# Shaping a minibinder for a polyketide cyclase

The binder covers a mixed surface on a polyketide cyclase from Actinomycetes: aromatic and other nonpolar side chains from helices and strands, alongside loops bearing acidic residues. Every structure and binding effect described here is predicted by computation rather than measured.

Target sequence: MSADVTATGRREIRDGVAHVVLERTFAAPIDAVWAAITEPSRLERWIGTWAGDPADGVVEFRMTAEGEDVESERFSILECDPPRRLVVESASPGGDGVDDVWRLELDLAETDGTTTLTFAQGLPRPDSAENVGPGWEYYLDRLVAAEAGRGVAGVEWDAYHPALASSYEAMFRD

Starting binder, 63 residues: SVPRLLSLYKQVFRAAERGESNFEELVRAFEEELEALRAAGQPTMQVRFLYESYESIVKRARQ

Folding the sequences together gives this model.
């Protein structure tokens, strides 16, 4: 039986902007999950890696999950409160005179040996949700698999798209 | 621009669903816009998410 992937995210309005919010849980202490989302070699297990000095407030991120010849992208570190909160931001090209910024907010909380990650991203262009939602479902499931010791090979993009695109489109439709 | 790439993605998706004769023209337009973004040094995470979605649709439509 093929596993049917369903949308796990929700829409939340924050300061007038629709956000996609996803949660994942880990049978792991908060420091282990924090390392998985912040350390270059740990992050590379599921999405990519970075270089540079975080004290400069900016790192160079390469999305190595997409291949070896990926170009770097600058991410500004807006908040870093180990082991609970990371806010990073990368500007995307916009054609309409409005800054198009990808701000990624990651919060961790531990209760009884279980750590919950809450991922949130504002979508000033809500029709981006049909791509952003499935994309983060996929990458967050890769994070979960990596932290469970299962590797990421079993997490296949084709299980998420186009299957989840309509769910996220409908979720963010007025 | 990223908004244009998203618009072209949606047109490719629709053309693939409906078997429209302009499908390959739309594919070409998407790839041109993607190359323009790459040449401008803007291979952002958002562009990569759109490309992954686009590839999935085009692969299915050409089977």
């Amino acid at each position: 039986m093929s596993a049917d992937v369903t949308a796990t995210g929700r829409r939340e309005i924050r300061d007038g902007v629709a956000h996609v919010v996803l949660e994942r849980t880990f049978a792991a202490p908060i420091d282990a999950v924090w390392a998985a989302i912040t350390e270059p070699s740990r992050l590379e297990r599921w999405i990519g890696t970075w270089a540079g000095d975080p004290a400069d407030g900016v790192v160079e991120f390469r999305m190595t999950a997409e291949g070896e010849d990926v170009e770097s992208e600058r991410f500004s570190i807006l908040e870093c409160d180990p082991p609970r909160r990371l806010v990073v931001e990368s500007a995307s090209p916009g054609g309409d005179g409005v800054d198009d910024v990808w701000r990624l907010e990651l919060d961790l909380a531990e209760t009884d040996g279980t750590t919950t990650l809450t991922f949130a991203q504002g979508l000033p262009r809500p029709d981006s949700a049909e791509n952003v939602g499935p994309g983060w479902e996929y990458y967050l499931d890769r994070l979960v698999a990596a932290e469970a010791g299962r590797g990421v090979a079993g997490v296949e993009w084709d299980a998420y798209h186009p299957a989840l695109a309509s769910s996220y489109e409908a979720m963010f439709r007025d | 621009s990223v908004p244009r790439l998203l618009s072209l993605y949606k047109q490719v998706f629709r053309a693939a669903e409906r078997g429209e004769s302009n499908f390959e023209e739309l594919v070409r337009a998407f790839e041109e816009e993607l190359e323009a973004l790459r040449a401008a040094g803007q291979p952002t995470m958002q562009v990569r998410f759109l490309y992954e979605s686009y590839e999935s649709i085009v692969k299915r439509a050409r089977q």

Each mutant edits the binder, starting from the best design so far.

## Mutant 1

Problem: Binder Tyr9 and Gln46 pack against and hydrogen-bond to target His161 and Trp102, respectively. What does Y9K/Q46A do?

Solution: The pair is predicted to be damaging and is dropped. No reliable bound arrangement emerges. Removing either hydrogen-bonding side chain could be responsible.

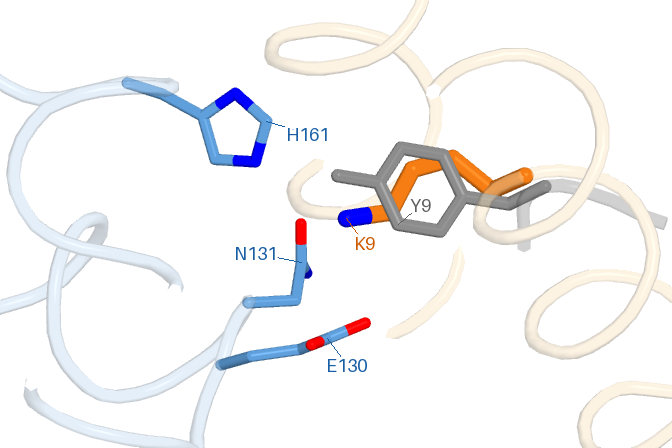
Y9K is shown near target Glu130, Asn131 and His161, with the old side chain gray, the new orange and target residues blue. Throughout, dashed lines are the polar contacts of just the one model drawn; the text goes by what most predictions agree on, which may be fewer bonds.

## Mutant 2

Problem: In helix 3, binder Ser53 hydrogen-bonds to target Asn131 and touches His161. How does S53H fare?

Solution: It underperforms in silico, so serine stays. The binder cannot be placed with confidence, perhaps because a ring crowds this site.

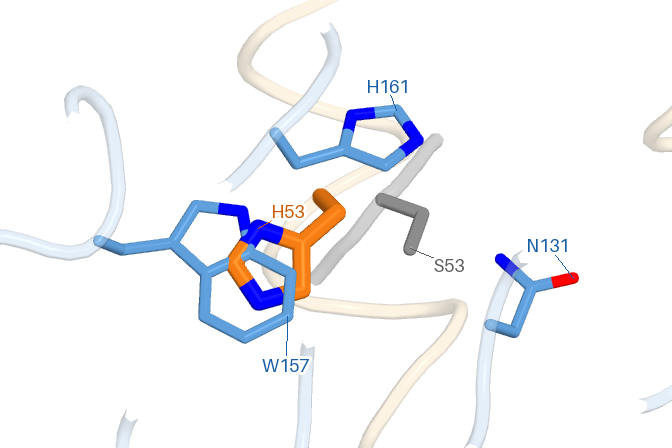
S53H is overlaid on the earlier pose beside target Asn131, Trp157 and His161.

## Mutant 3

Problem: Binder Pro3, in helix 1, touches target Arg125, while binder Leu50, in helix 3, meets target Asn131. What follows from P3R/L50I?

Solution: The pair is computed to be favorable and is carried forward. Binder Arg3 forms a salt bridge with target Asp96 while lying against the like-charged Arg125. Binder Ile50 only grazes target Asn131, and binder Lys10 gains a hydrogen bond to the backbone of target Asp127. Pairing with the acidic loop may explain the gain, though neither edit is isolated.

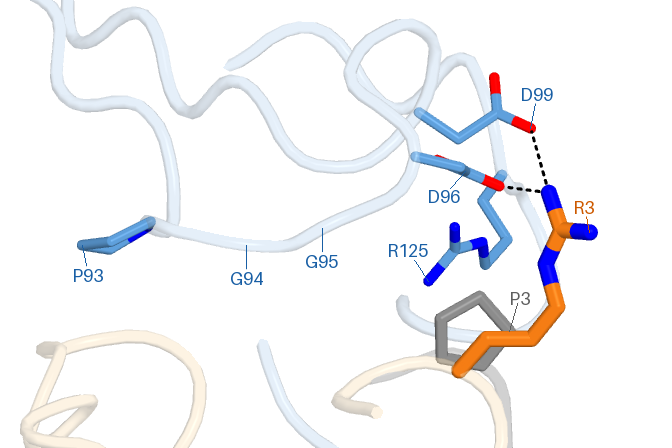
P3R is shown near target Gly94, Asp96, Asp99 and Arg125.

## Mutant 4

Problem: Binder Tyr9 touches target Glu130 and Asn131 and hydrogen-bonds to His161. Binder Arg60 touches target Pro162 and hydrogen-bonds to the Asp158 backbone. What about Y9L/R60L?

Solution: This mutant outperforms in silico, and both leucines are kept. Binder Leu9 rests on target Asn131, while binder Leu60 scarcely reaches target Pro162. Binder Phe49 and Ser53 gain contacts with target Trp157, so a reseated helix 3 may outweigh the lost hydrogen bonds.

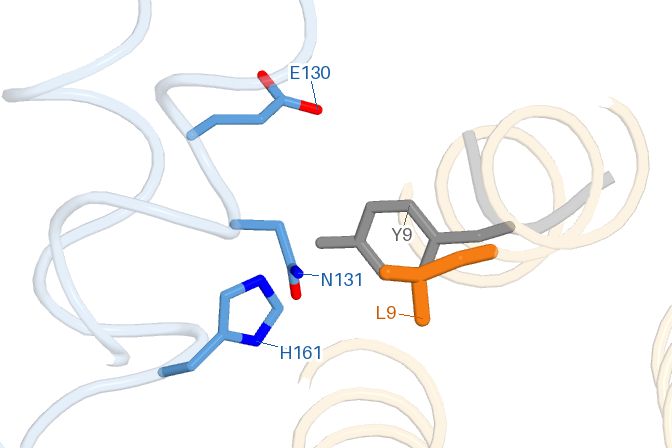
Y9L is shown beside target Glu130, Asn131 and His161.

## Mutant 5

Problem: Binder Gln42, in a loop, touches target Pro93, and binder Gln46, in helix 3, lies against target Trp102. What happens with Q42R/Q46E?

Solution: The pair is predicted to be very harmful and is discarded. Salt bridges nevertheless join binder Arg42 to target Asp100 and binder Glu46 to target Arg125. These contacts do not explain the result, although partly burying a charge beside tryptophan may be costly.

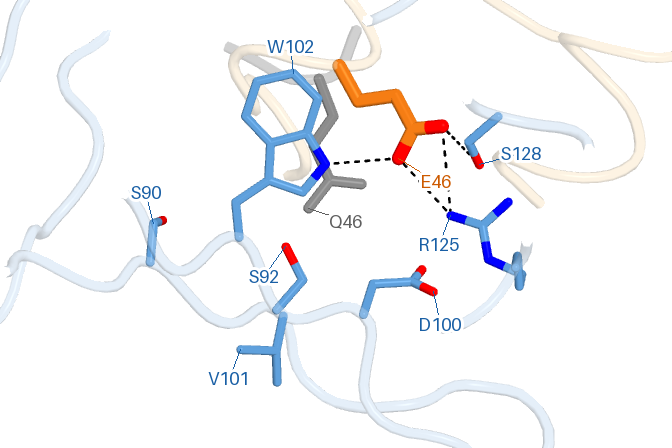
Q46E is shown among target Ser92, Asp100, Trp102, Arg125 and Ser128.

## Mutant 6

Problem: Binder Pro43 touches target Glu71. Binder Glu52 rests on target Trp157, near the like-charged Glu66. How does P43R/E52V compare?

Solution: It underperforms by a wide margin in silico and is dropped. Both new residues keep their packing partners, but binder Phe49 and Ser53 lose target Trp157, and binder Ser56 loses target Asp158. A shift of helix 3 may outweigh any relief of repulsion.

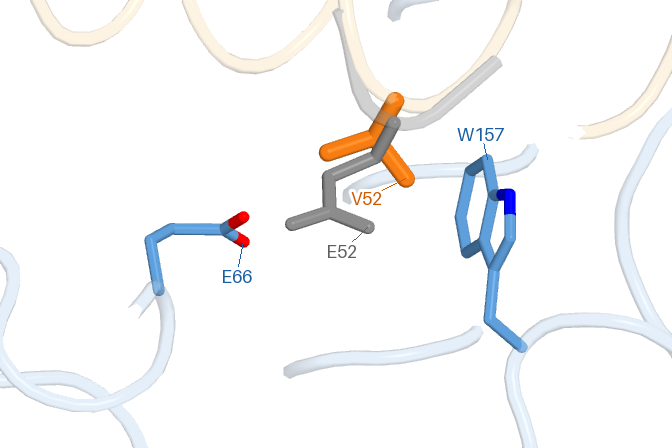
E52V is shown with target Glu66 and Trp157.

## Mutant 7

Problem: Binder Arg3 forms salt bridges with target Asp96 and Asp100, while binder Gly41 grazes target Glu71. What does R3I/G41M bring?

Solution: The mutant is computed to be unfavorable and is set aside. Binder Ile3 touches only target Arg125, and binder Met41 adds no contact. The lost salt bridges are a plausible cause, though replacing a loop glycine could also matter.

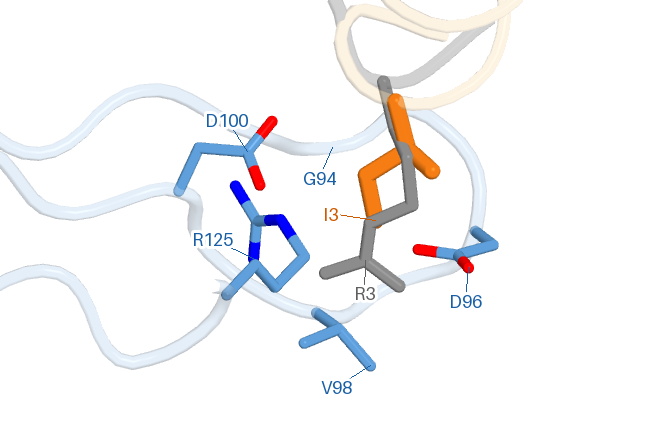
R3I is shown near target Asp96, Asp100 and Arg125.

## Mutant 8

Problem: Binder Pro43 lies against target Glu71, loop to loop. What does P43V do alone?

Solution: Valine is predicted to be advantageous and joins the best design so far. It keeps the packing and adds a backbone hydrogen bond to target Glu71, plausibly using the amide hydrogen that proline lacks. Arginine offered that too, so its side chain or the accompanying E52V may explain mutant 6.

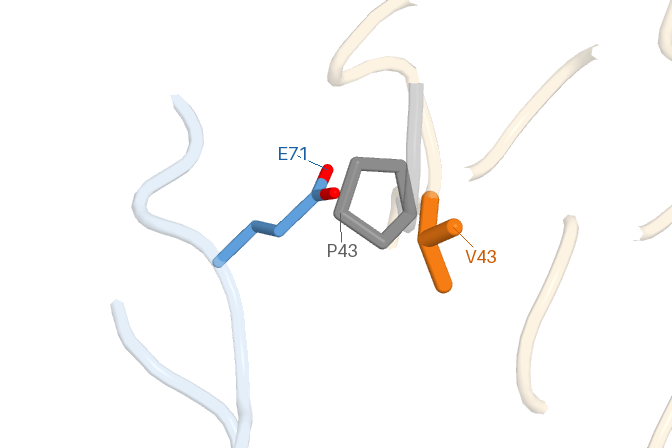
P43V is shown beside target Glu71.

## Mutant 9

Problem: In helix 3, binder Phe49 contacts target Met63, Trp102, Gly135, Trp136, Tyr139 and Trp157. How does F49L fare?

Solution: The edit is predicted to be severely damaging, so phenylalanine stays. Leucine loses target Met63, Gly135 and Trp136, and binder Met45 loses target Phe61 and Phe75. This largely aromatic pocket probably needs the broad ring to fill it.

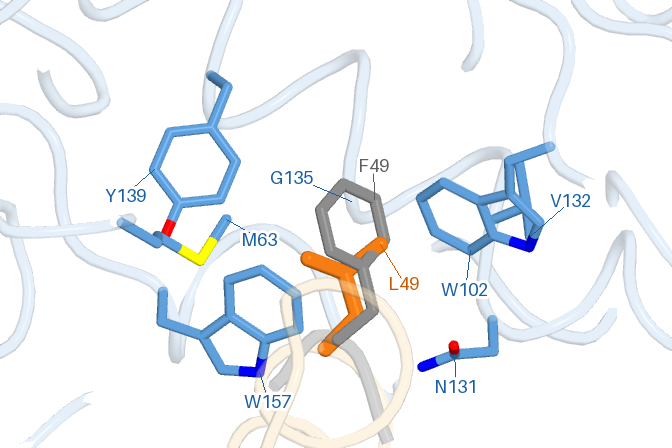
F49L is shown among target Met63, Trp102, Gly135, Tyr139 and Trp157.

## Mutant 10

Problem: Binder Arg48 lies against target Met63, and binder Glu52 against target Trp157, near Glu66. What comes of R48L/E52M?

Solution: Computed to be strongly unfavorable, the pair is dropped. No dependable complex emerges, leaving the cause unclear. These helix 3 positions may need polar tips.

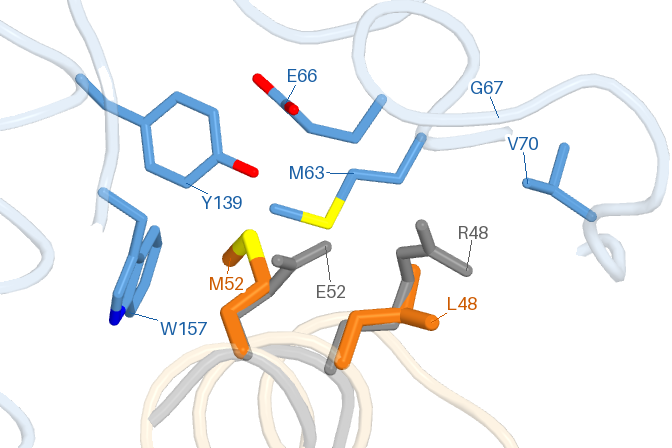
R48L/E52M is overlaid on the earlier pose near target Met63, Glu66, Tyr139 and Trp157.

## Mutant 11

Problem: Binder Val2 touches target Ser92 and Asp100 and shares a backbone hydrogen bond with Pro93. Binder Ser53 hydrogen-bonds to target Asn131 and Trp157. What about V2R/S53Y?

Solution: It greatly underperforms in silico and is not kept. Binder Arg2 gains a salt bridge to target Asp100 but loses the backbone bond. Binder Tyr53 touches target Asn131 and His161 without either of serine's hydrogen bonds. As with histidine, bulk may be at fault, though V2R could contribute.

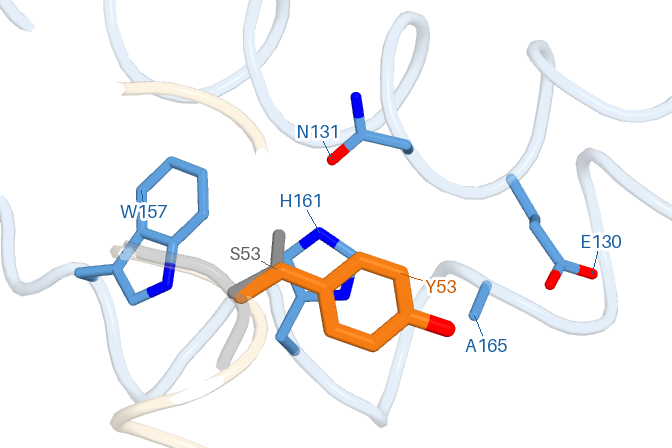
S53Y is shown beside target Asn131, Trp157 and His161.

## Mutant 12

Problem: Binder Gln42 touches target Pro93 and makes a backbone hydrogen bond with Glu71. Binder Val58 has no lasting target contact. What does Q42R/V58L change?

Solution: The pair is predicted to be tolerated, without gain, and is not adopted. Binder Arg42 retains only target Pro93, and binder Leu58 stays off the interface. This points to Q46E as the likelier liability in mutant 5.

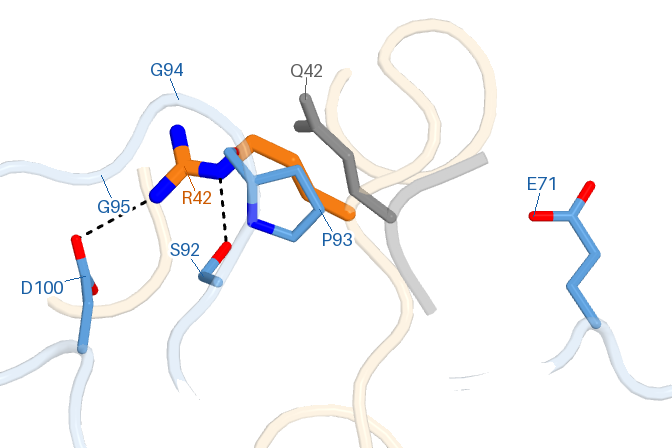
Q42R is shown near target Glu71, Ser92, Pro93 and Asp100.

## Mutant 13

Problem: Binder Phe13 and Ile57 touch target Pro162 and His161, respectively. How does F13R/I57V compare?

Solution: It is computed to be about neutral, and the best design so far stands. Binder Arg13 forms salt bridges with target Glu130 and Glu169, while binder Val57 meets target Pro162. Competition from water may leave these charge pairs little net value.

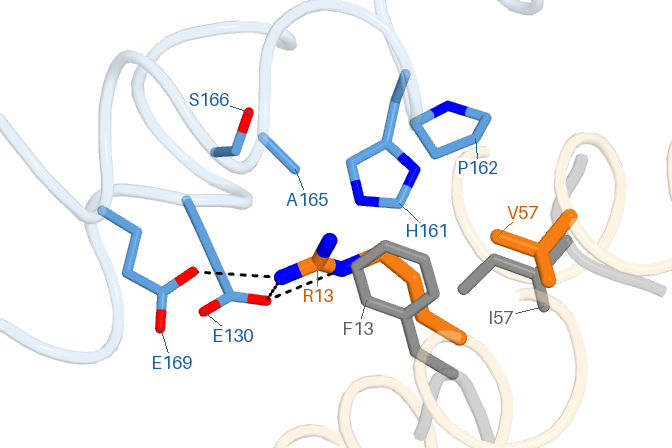
F13R/I57V is shown with target Glu130, His161, Pro162 and Glu169.

## Mutant 14

Problem: Binder Arg48 touches target Met63, and binder Lys59 forms a salt bridge with target Asp158. What follows from R48K/K59F?

Solution: The edits are predicted to be harmless but no better, so neither is kept. Binder Lys48 contacts target Met63, Glu66 and Val70, while binder Phe59 finds no steady partner. Lysine probably stands in for arginine, and the lost bridge seems dispensable.

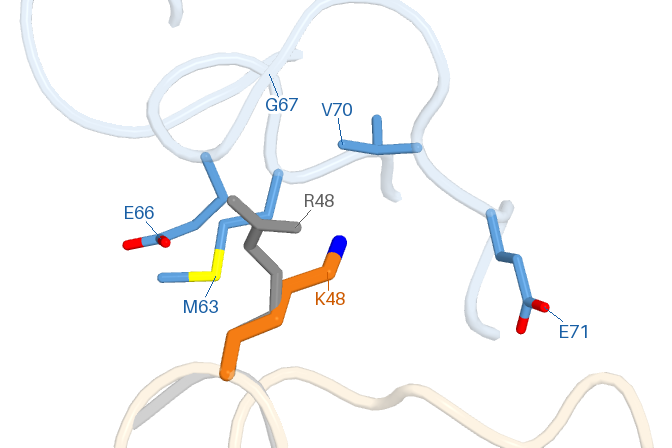
R48K is shown near target Met63, Glu66 and Val70.

## Mutant 15

Problem: Binder Thr44, in the loop, touches target Glu73 and hydrogen-bonds to Ser92. Binder Ser56 touches target Asp158. What happens with T44I/S56D?

Solution: The pair is predicted to be highly damaging and is discarded. The binder's placement becomes uncertain. Losing threonine's hydroxyl, bringing two aspartates together, or both could be responsible.

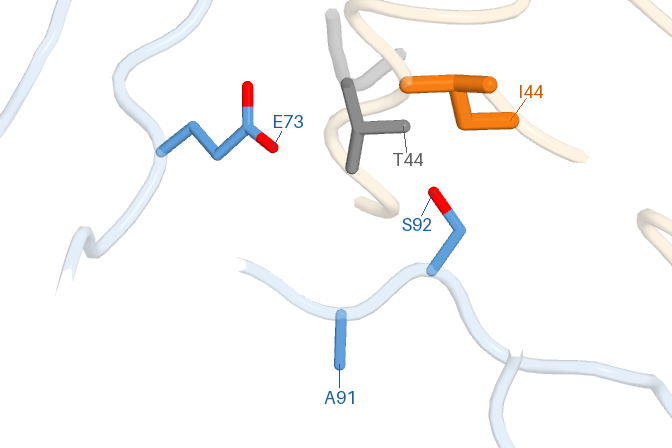
T44I is overlaid on the earlier pose beside target Glu73, Ala91 and Ser92.

## Mutant 16

Problem: Binder Arg48 still rests against target Met63. What does R48A do?

Solution: Alanine is computed to be highly unfavorable, so arginine stays. No trustworthy complex emerges. Together with the lysine and leucine variants, this suggests that a long, positive side chain suits target Met63 and its acidic neighbors.

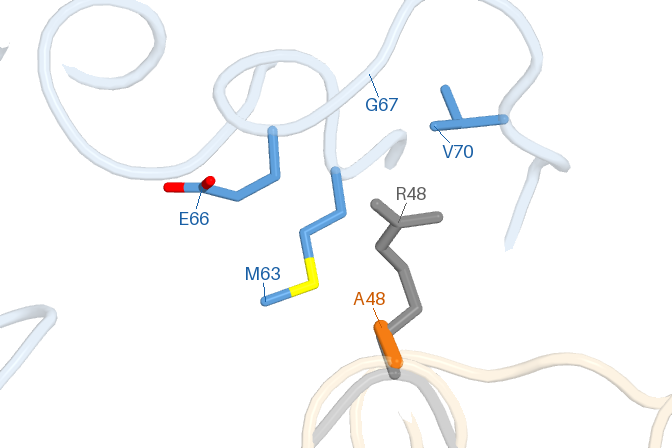
R48A is overlaid on the earlier pose near target Met63, Glu66 and Val70.

## What this target wants

The best design overall is mutant 8, carrying P3R/Y9L/P43V/L50I/R60L. It far outperforms the start in silico, with a confidently predicted interface.

Final sequence: SVRRLLSLLKQVFRAAERGESNFEELVRAFEEELEALRAAGQVTMQVRFIYESYESIVKLARQ

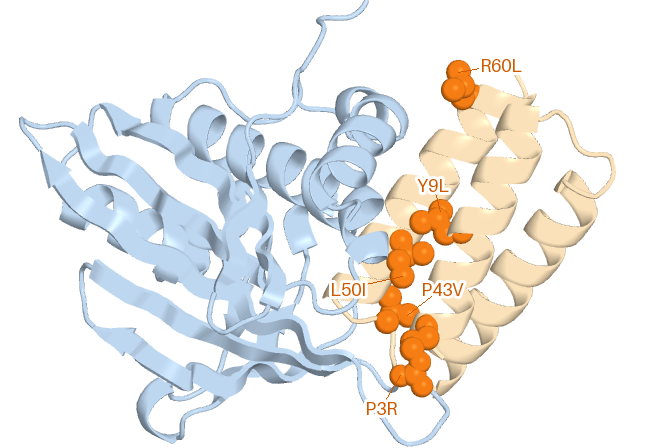
The final complex shows the target in pale blue, the binder in pale orange and the changed side chains as orange spheres.

The predictions favor a nonpolar core, with binder Met45 and an aromatic Phe49 against target Met63, Trp102 and Trp136. Around it, they favor a long, positive side chain at binder position 48, a small hydrogen-bonding one at 53 and valine at 43. Paired edits more tentatively support binder Arg3 facing the acidic loop, leucines at 9 and 60, and keeping Thr44, Gln46, Glu52 and Ser56.

They disfavor shrinking binder positions 48 or 49, placing a ring at 53 and, less certainly, introducing acids at 46 or 56. An added salt bridge alone is no assurance of better predicted binding.